Q: The target is the PTS EIIA type-2 domain of the multiphosphoryl transfer protein from Haemophilus influenzae: LELSESNIHLNANAIDKQQAIEMAVSALVQAGNVENGYLQGMLARELQTSTFLGNGIAIPHGTLDTRLMVKKTGVQVFQFPQGIEWGEGNIAYVVIGIAARSDEHLSLLRQLTHVLSDEDTAAKLAKITDVAEFCAILMGE

The starting design is a 63-residue minibinder: QIEEVKVPYSLLENVFEFKNKFKASDLEEEEAYFLSVKYKGRPAIGLFEKRGDIVTVYVVLMN

In silico complex, binder last:
Amino acid sequence: LELSESNIHLNANAIDKQQAIEMAVSALVQAGNVENGYLQGMLARELQTSTFLGNGIAIPHGTLDTRLMVKKTGVQVFQFPQGIEWGEGNIAYVVIGIAARSDEHLSLLRQLTHVLSDEDTAAKLAKITDVAEFCAILMGE
Amino acid sequence: QIEEVKVPYSLLENVFEFKNKFKASDLEEEEAYFLSVKYKGRPAIGLFEKRGDIVTVYVVLMN
Repeated sequence: LELSESNIHLNANAIDKQQAIEMAVSALVQAGNVENGYLQGMLARELQTSTFLGNGIAIPHGTLDTRLMVKKTGVQVFQFPQGIEWGEGNIAYVVIGIAARSDEHLSLLRQLTHVLSDEDTAAKLAKITDVAEFCAILMGE
Repeated sequence: QIEEVKVPYSLLENVFEFKNKFKASDLEEEEAYFLSVKYKGRPAIGLFEKRGDIVTVYVVLMN
């Protein structure tokens, strides 16, 4: 997983979950991770069950049908300080849009484990204003 | 860190508690799912892949 400050969008705002997902897909398209049609996969997966994982973090991702639209595995990370309703009363402050080629989902989980599994680390990401600091924490540095 | 668990599909709900009305029957063959679950009574994240009668789950316990 290649992650840089250009993949991190601090102090973002969206009116709802759908707009947040649209923003994540747009960033994935612009970065060369996915084709334009990937949005339908991410929306379809979200409809099956929420991608909220706890600790204020959601990780929208696509389906098998849209995996062929993934050109390069990567993530686009959005911080929404005001929070986005992610269903069932859950509020997402960090949204990690995921595109993964075949067999790379485990690699992404490994790289993100320390953020996803640790409440204190996740809470920091929701409030950080320095993109370099955000990136370092996300990368486990 | 990450624990790999292989579970017969028929026993999946004995091992993992799913949230938000998601059921084991909602898993599509070969789809990769990142799901918030309970595992051994503890909150966890799982990466689920169903292949035939076996579901492979990569589990991360939440703190």

How does it sit?

A: Three binder strands lie against the target. Binder F34 touches target I59, H61, H105 and L109, while binder I45, L47, Y58 and V60 cover a largely hydrophobic surface that includes target L53, L106, L109 and L116. Loops add contacts around the edges. All structures and binding effects here are computed, and only experiments could confirm them.

Q: The first mutant changes the binder's N to D at position 20, A to P at 32 and Y to D at 33. What happens?

A: Originally, N20 grazes target T49, S50 and E88, A32 touches target H105, and Y33 rests on target R45. The mutant is a better predicted binder and becomes the incumbent, the design that further substitutions build on. D33 forms a salt bridge with target R45 and a hydrogen bond with H61, D20 hydrogen-bonds to target T49 and S50, and P32's backbone bonds to target R67. Charge pairing and a stiffer loop may both help.

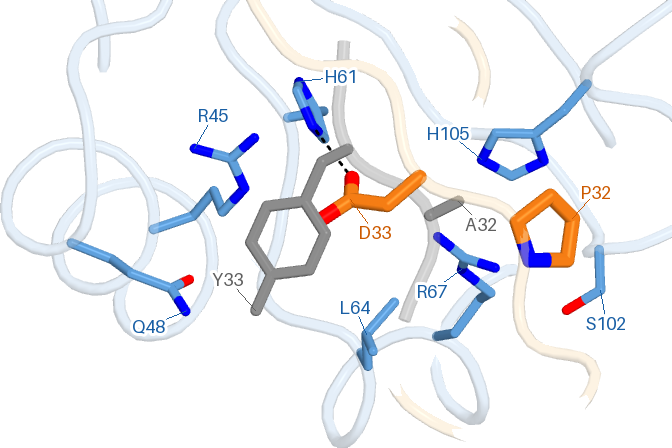
Y to D at position 33 and A to P at 32 near target R45, H61 and R67, with old side chains gray, new ones orange and target residues blue. Dashes in these pictures mark polar contacts in a single prediction; only those that persist from model to model count as bonds in the text.

Q: What about F to Y at position 34?

A: F34 sits among target I59, I98, H105, L108 and L109. Tyrosine is predicted to weaken binding. It keeps most of those contacts and hydrogen-bonds to target H105, which may not repay the cost of burying a hydroxyl.

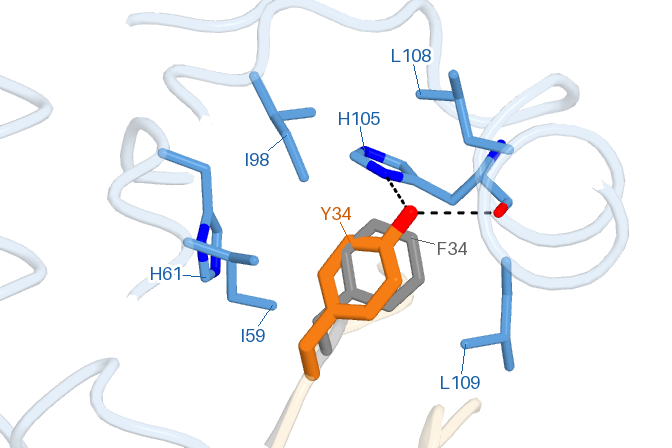
F to Y at position 34, beside target I59, H61 and H105.

Q: And Y to I at position 58?

A: Y58 lies against target L106. This mutant is a far poorer predicted binder. I58 reaches target L106 and L109, but binder I2 loses target L109 and R110, so the ring may support the neighboring packing.

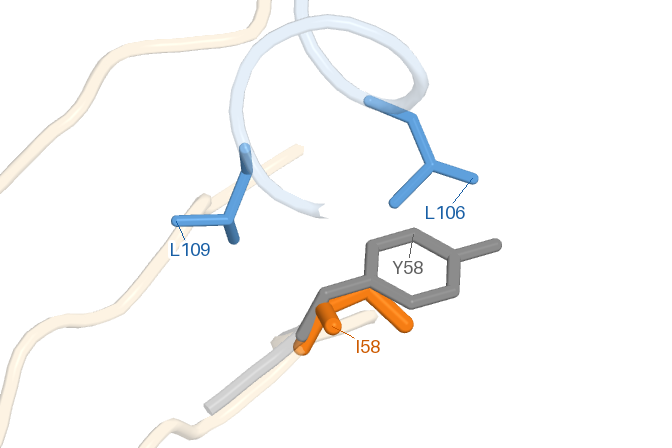
Y to I at position 58, beside target L106 and L109.

Q: What comes of D to N at position 20, D to Y at 33 and M to K at 62?

A: D20 bonds to target T49 and S50, D33 pairs with target R45, and M62 covers target L53, G54, N55 and L116. Together the substitutions are predicted to weaken binding. N20 moves to target E88, Y33 touches target R45 and Q48 without a salt bridge, and K62 trades its packing for a hydrogen bond to target L53's backbone. Any of these losses could be responsible.

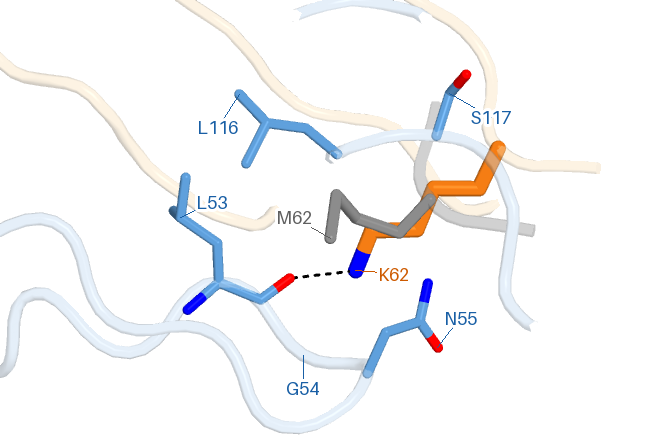
M to K at position 62, near target L53, G54 and L116.

Q: Suppose Q goes to E at position 1, K to N at 21, F to L at 34 and M to I at 62?

A: Q1 brushes target T113, K21 has no stable partner, F34 fills the pocket by target I59, and M62 spans target L53 to N55 and L116. The result is a poorer predicted binder. E1 hydrogen-bonds to target S117, N21 stays free, L34 adds a backbone bond to target H61, and I62 makes only glancing contact. Reduced packing may matter, but no substitution can be singled out.

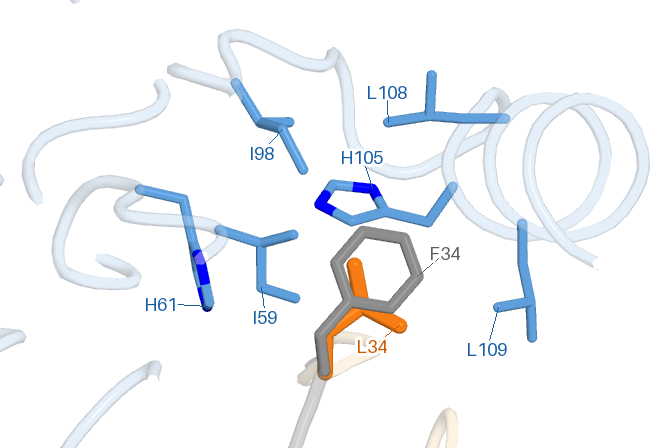
F to L at position 34, among target I59, H61, H105 and L109.

Q: How about I to F at position 2, D to L at 20, E to Q at 31 and P to V at 32?

A: I2 touches target L109, R110 and T113, D20 bonds to target T49 and S50, E31 pairs with target R67, and P32 rests on target S102 and H105. This set is predicted to weaken binding greatly. The binder shifts, F2 keeps only target R110, and V32 meets target H105 and L106. L20 loses the hydrogen bonds and Q31 the salt bridge, plausibly removing polar anchors.

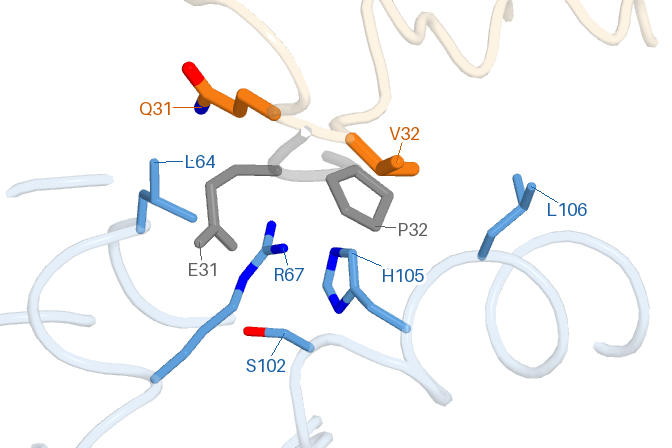
P to V at position 32 and E to Q at 31, near target R67, S102 and H105.

Q: What of E to T at position 28, F to G at 34 and Y to W at 58?

A: E28 touches target L64, F34 the pocket around target I59, and Y58 target L106. The mutant is a much poorer predicted binder. It has no reliable modelled placement, so contacts cannot explain the result, though glycine would presumably empty the pocket and loosen the strand.

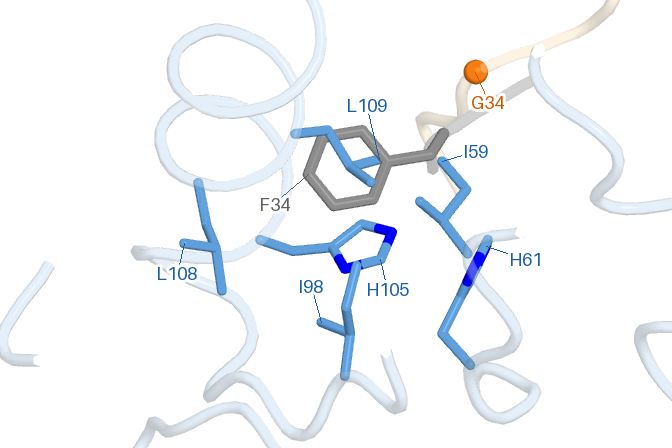
F to G at position 34, with target I59, I98 and L109.

Q: And L to Y at position 35, L to H at 47, Y to L at 58 and M to L at 62?

A: L35 skims target R45 and T49, binder L47 and Y58 share target L106, and M62 lies by target L53 and L116. These are predicted to weaken binding sharply. The replacements keep similar partners, but binder I2 again loses target L109 and R110. Removing the ring at 58, or placing polar histidine against target L106, may be the cost.

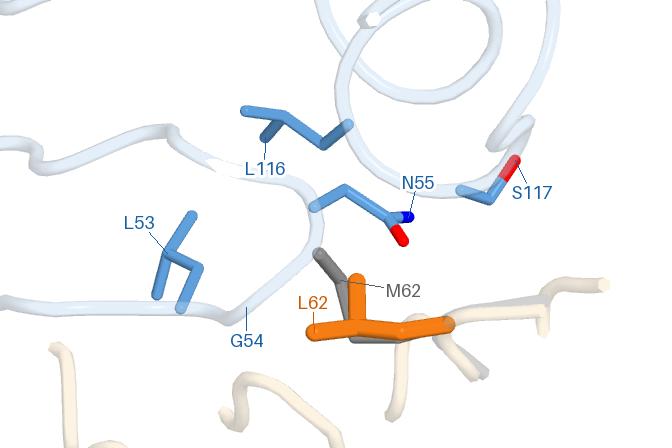
M to L at position 62, near target L53, G54 and L116.

Q: What follows from K to N at position 21, F to L at 34, S to A at 36 and E to I at 49?

A: K21 and E49 have no lasting contacts, F34 occupies its pocket, and S36 hydrogen-bonds to target F52's backbone. This is a slightly better predicted binder, and all four substitutions pass into the incumbent. N21 gains a backbone bond to target Q48 and L34 one to target H61, while A36 makes little contact and I49 has no steady partner. The new bonds may offset lost packing, though individual contributions are unclear.

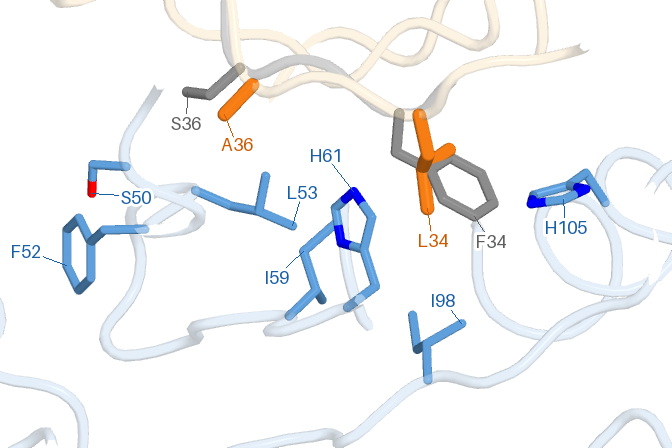
F to L at position 34 and S to A at 36, near target F52, I59 and H61.

Q: What does E to W at position 31 do?

A: E31 touches target L64, pairs with R67 and hydrogen-bonds to S102. Tryptophan makes a poorer predicted binder. It spreads over target G62, T63, L64, R67 and R101, but broader contact apparently cannot replace the charge pair and hydrogen bond.

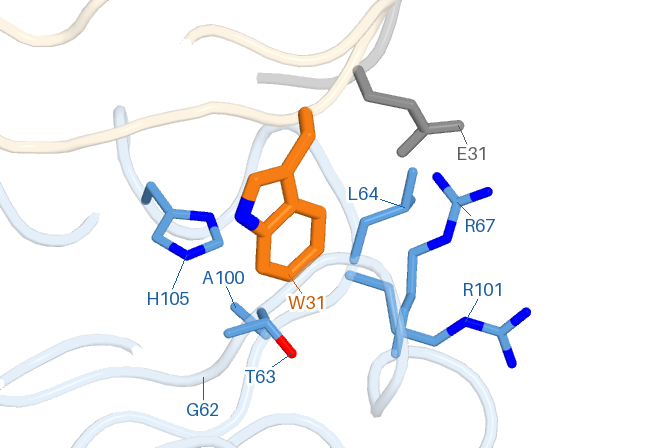
E to W at position 31, beside target L64, R67 and R101.

Q: And N to E at position 21, E to I at 31 and P to N at 32?

A: N21 bonds to target Q48's backbone, E31 pairs with target R67, and P32 touches target S102 and H105. The combination is predicted to weaken binding severely. Its placement is too uncertain to read contacts from, so lost charge and loop stiffness are only possible causes.

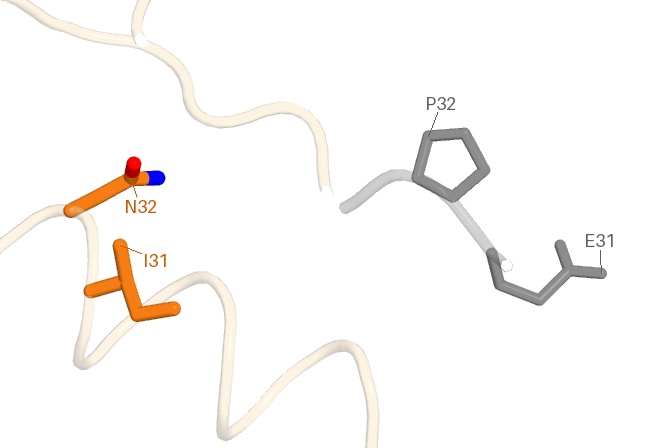
E to I at position 31 and P to N at 32, with the old binder laid onto the new pose and no target residue close enough to draw.

Q: What about K to D at position 19, D to Y at 20, L to F at 34 and M to I at 62?

A: K19 hydrogen-bonds to target T49, S50 and F52, D20 to target S50, and L34 to target R45 and H61, while M62 touches target L53 and L116. A far poorer predicted binder results. D19 and I62 scarcely reach the target, Y20 turns to target E88, and F34 regains target H105 and L109. Losing the bonds along the target's T49 loop is a plausible cause.

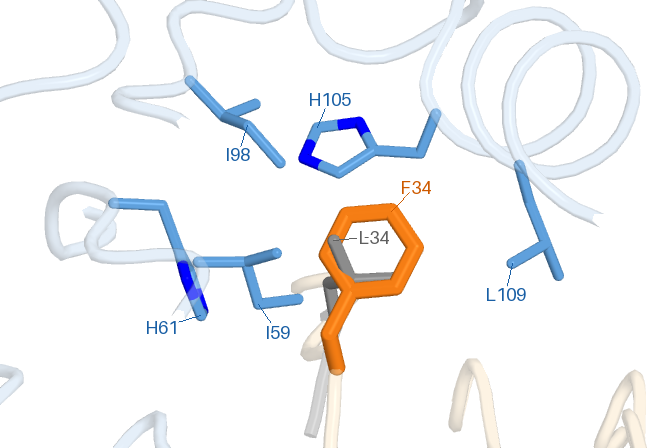
L to F at position 34, among target I59, H61, H105 and L109.

Q: How does D to V at position 33 fare?

A: D33 pairs with target R45 and touches L64. Valine is predicted to weaken binding greatly. It only grazes target R45, and binder K19 loses hydrogen bonds too, suggesting that the salt bridge helps position this whole edge.

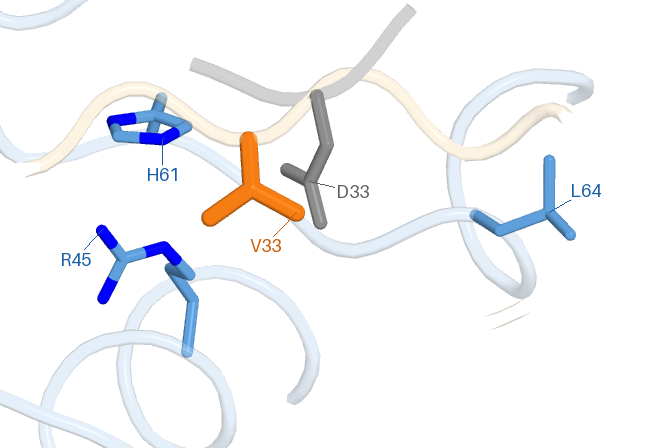
D to V at position 33, near target R45, H61 and L64.

Q: What of Q to T at position 1, P to S at 32 and M to H at 62?

A: Q1 brushes target T113, P32 rests on target S102 and H105, and M62 on target L53 and L116. This is a much poorer predicted binder. T1 has no stable partner, while S32 and H62 hydrogen-bond to the residues their predecessors packed against. Those bonds may not compensate for lost nonpolar contact and proline's rigidity.

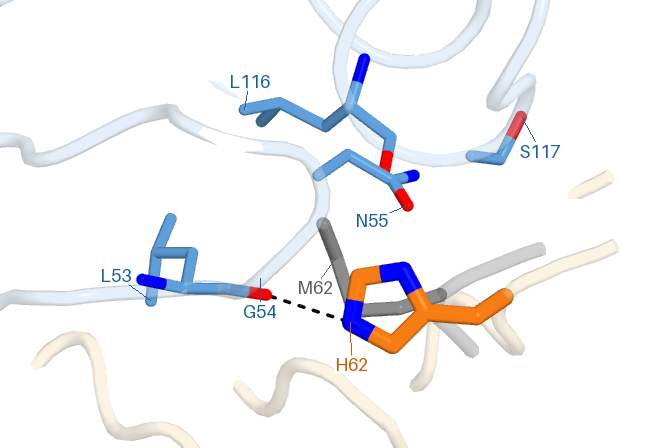
M to H at position 62, near target L53 and L116.

Q: And M to I at position 62 alone?

A: M62 touches target L53 and L116. The substitution is predicted to strengthen binding and joins the incumbent. I62 settles against target G54, which hardly explains the gain, though a less flexible side chain may help. Two poorer mutants also carry it, so a combination can hide a useful substitution.

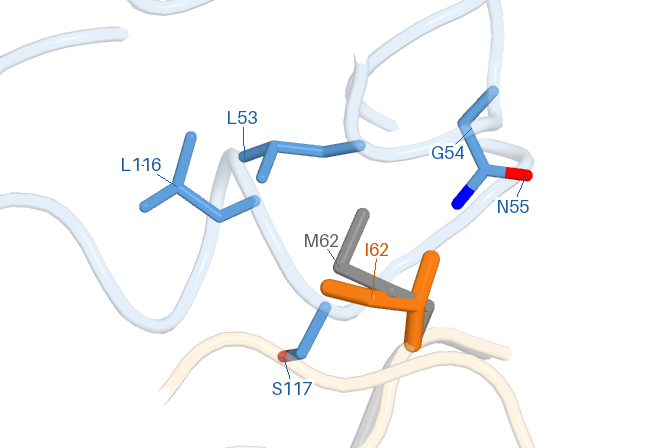
M to I at position 62, near target L53, G54 and L116.

Q: Suppose P goes to Q at position 32, D to N at 33, I to V at 45 and L to M at 47?

A: P32 touches target S102 and H105, and D33 pairs with target R45. Binder I45 meets target L53, I59 and L109, and binder L47 meets target H105 and L106. The mutant is a far poorer predicted binder. Q32 adds bonds to the target backbone, V45 trades target I59 for L116, M47 keeps the same partners, and N33 loses steady contact. The missing salt bridge is a likely contributor, as with valine at 33.

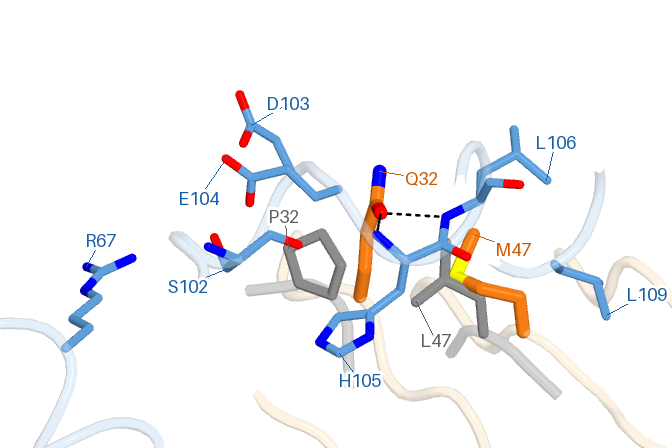
P to Q at position 32 and L to M at 47, near target S102, H105 and L106.

Q: What about V to A at position 60?

A: V60 touches target L109, T113 and S117. Predicted binding is essentially unchanged, and the incumbent keeps valine. A60 only skims target T113, but binder I2 and I45 pick up target T113 and L116, perhaps compensating.

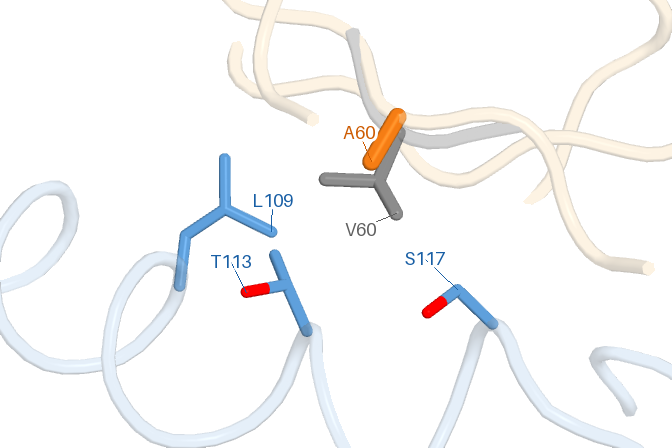
V to A at position 60, beside target L109, T113 and S117.

Q: Which design comes out best overall?

A: It carries D20, N21, P32, D33, L34, A36, I49 and I62, has a confidently modelled interface, and is a far better predicted binder than the start: QIEEVKVPYSLLENVFEFKDNFKASDLEEEEPDLLAVKYKGRPAIGLFIKRGDIVTVYVVLIN

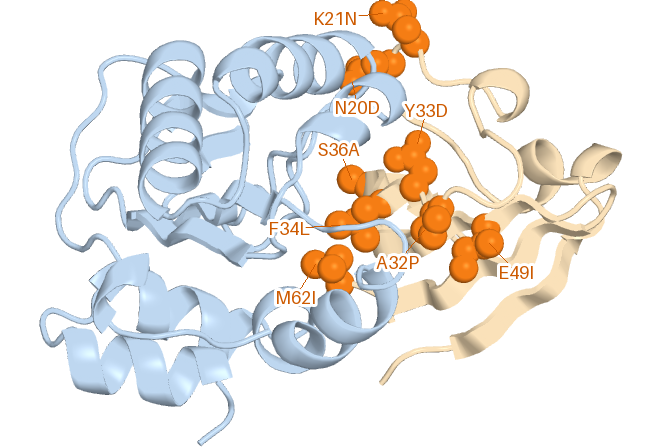
The final complex, with the target pale blue, the binder pale orange and side chains that differ from the start as orange spheres.

Q: What does this target want from a binder?

A: The predictions favor acidic side chains at binder positions 33 and 31, facing target R45 and R67, along with tyrosine at 58 against target L106 and isoleucine at 62 by target G54. Position 34 suits leucine or phenylalanine, with nonpolar residues at 45 and 47 continuing the hydrophobic face, while 60 tolerates alanine. Proline at 32 and hydrogen bonds from binder residues 19 to 22 to the target stretch around T49 also appear favored, though that evidence comes from combined substitutions. The predictions argue against removing the charge at 31 or 33, adding a hydroxyl to the ring at 34, replacing the ring at 58 with an aliphatic side chain, or assuming that more contacts make a better design.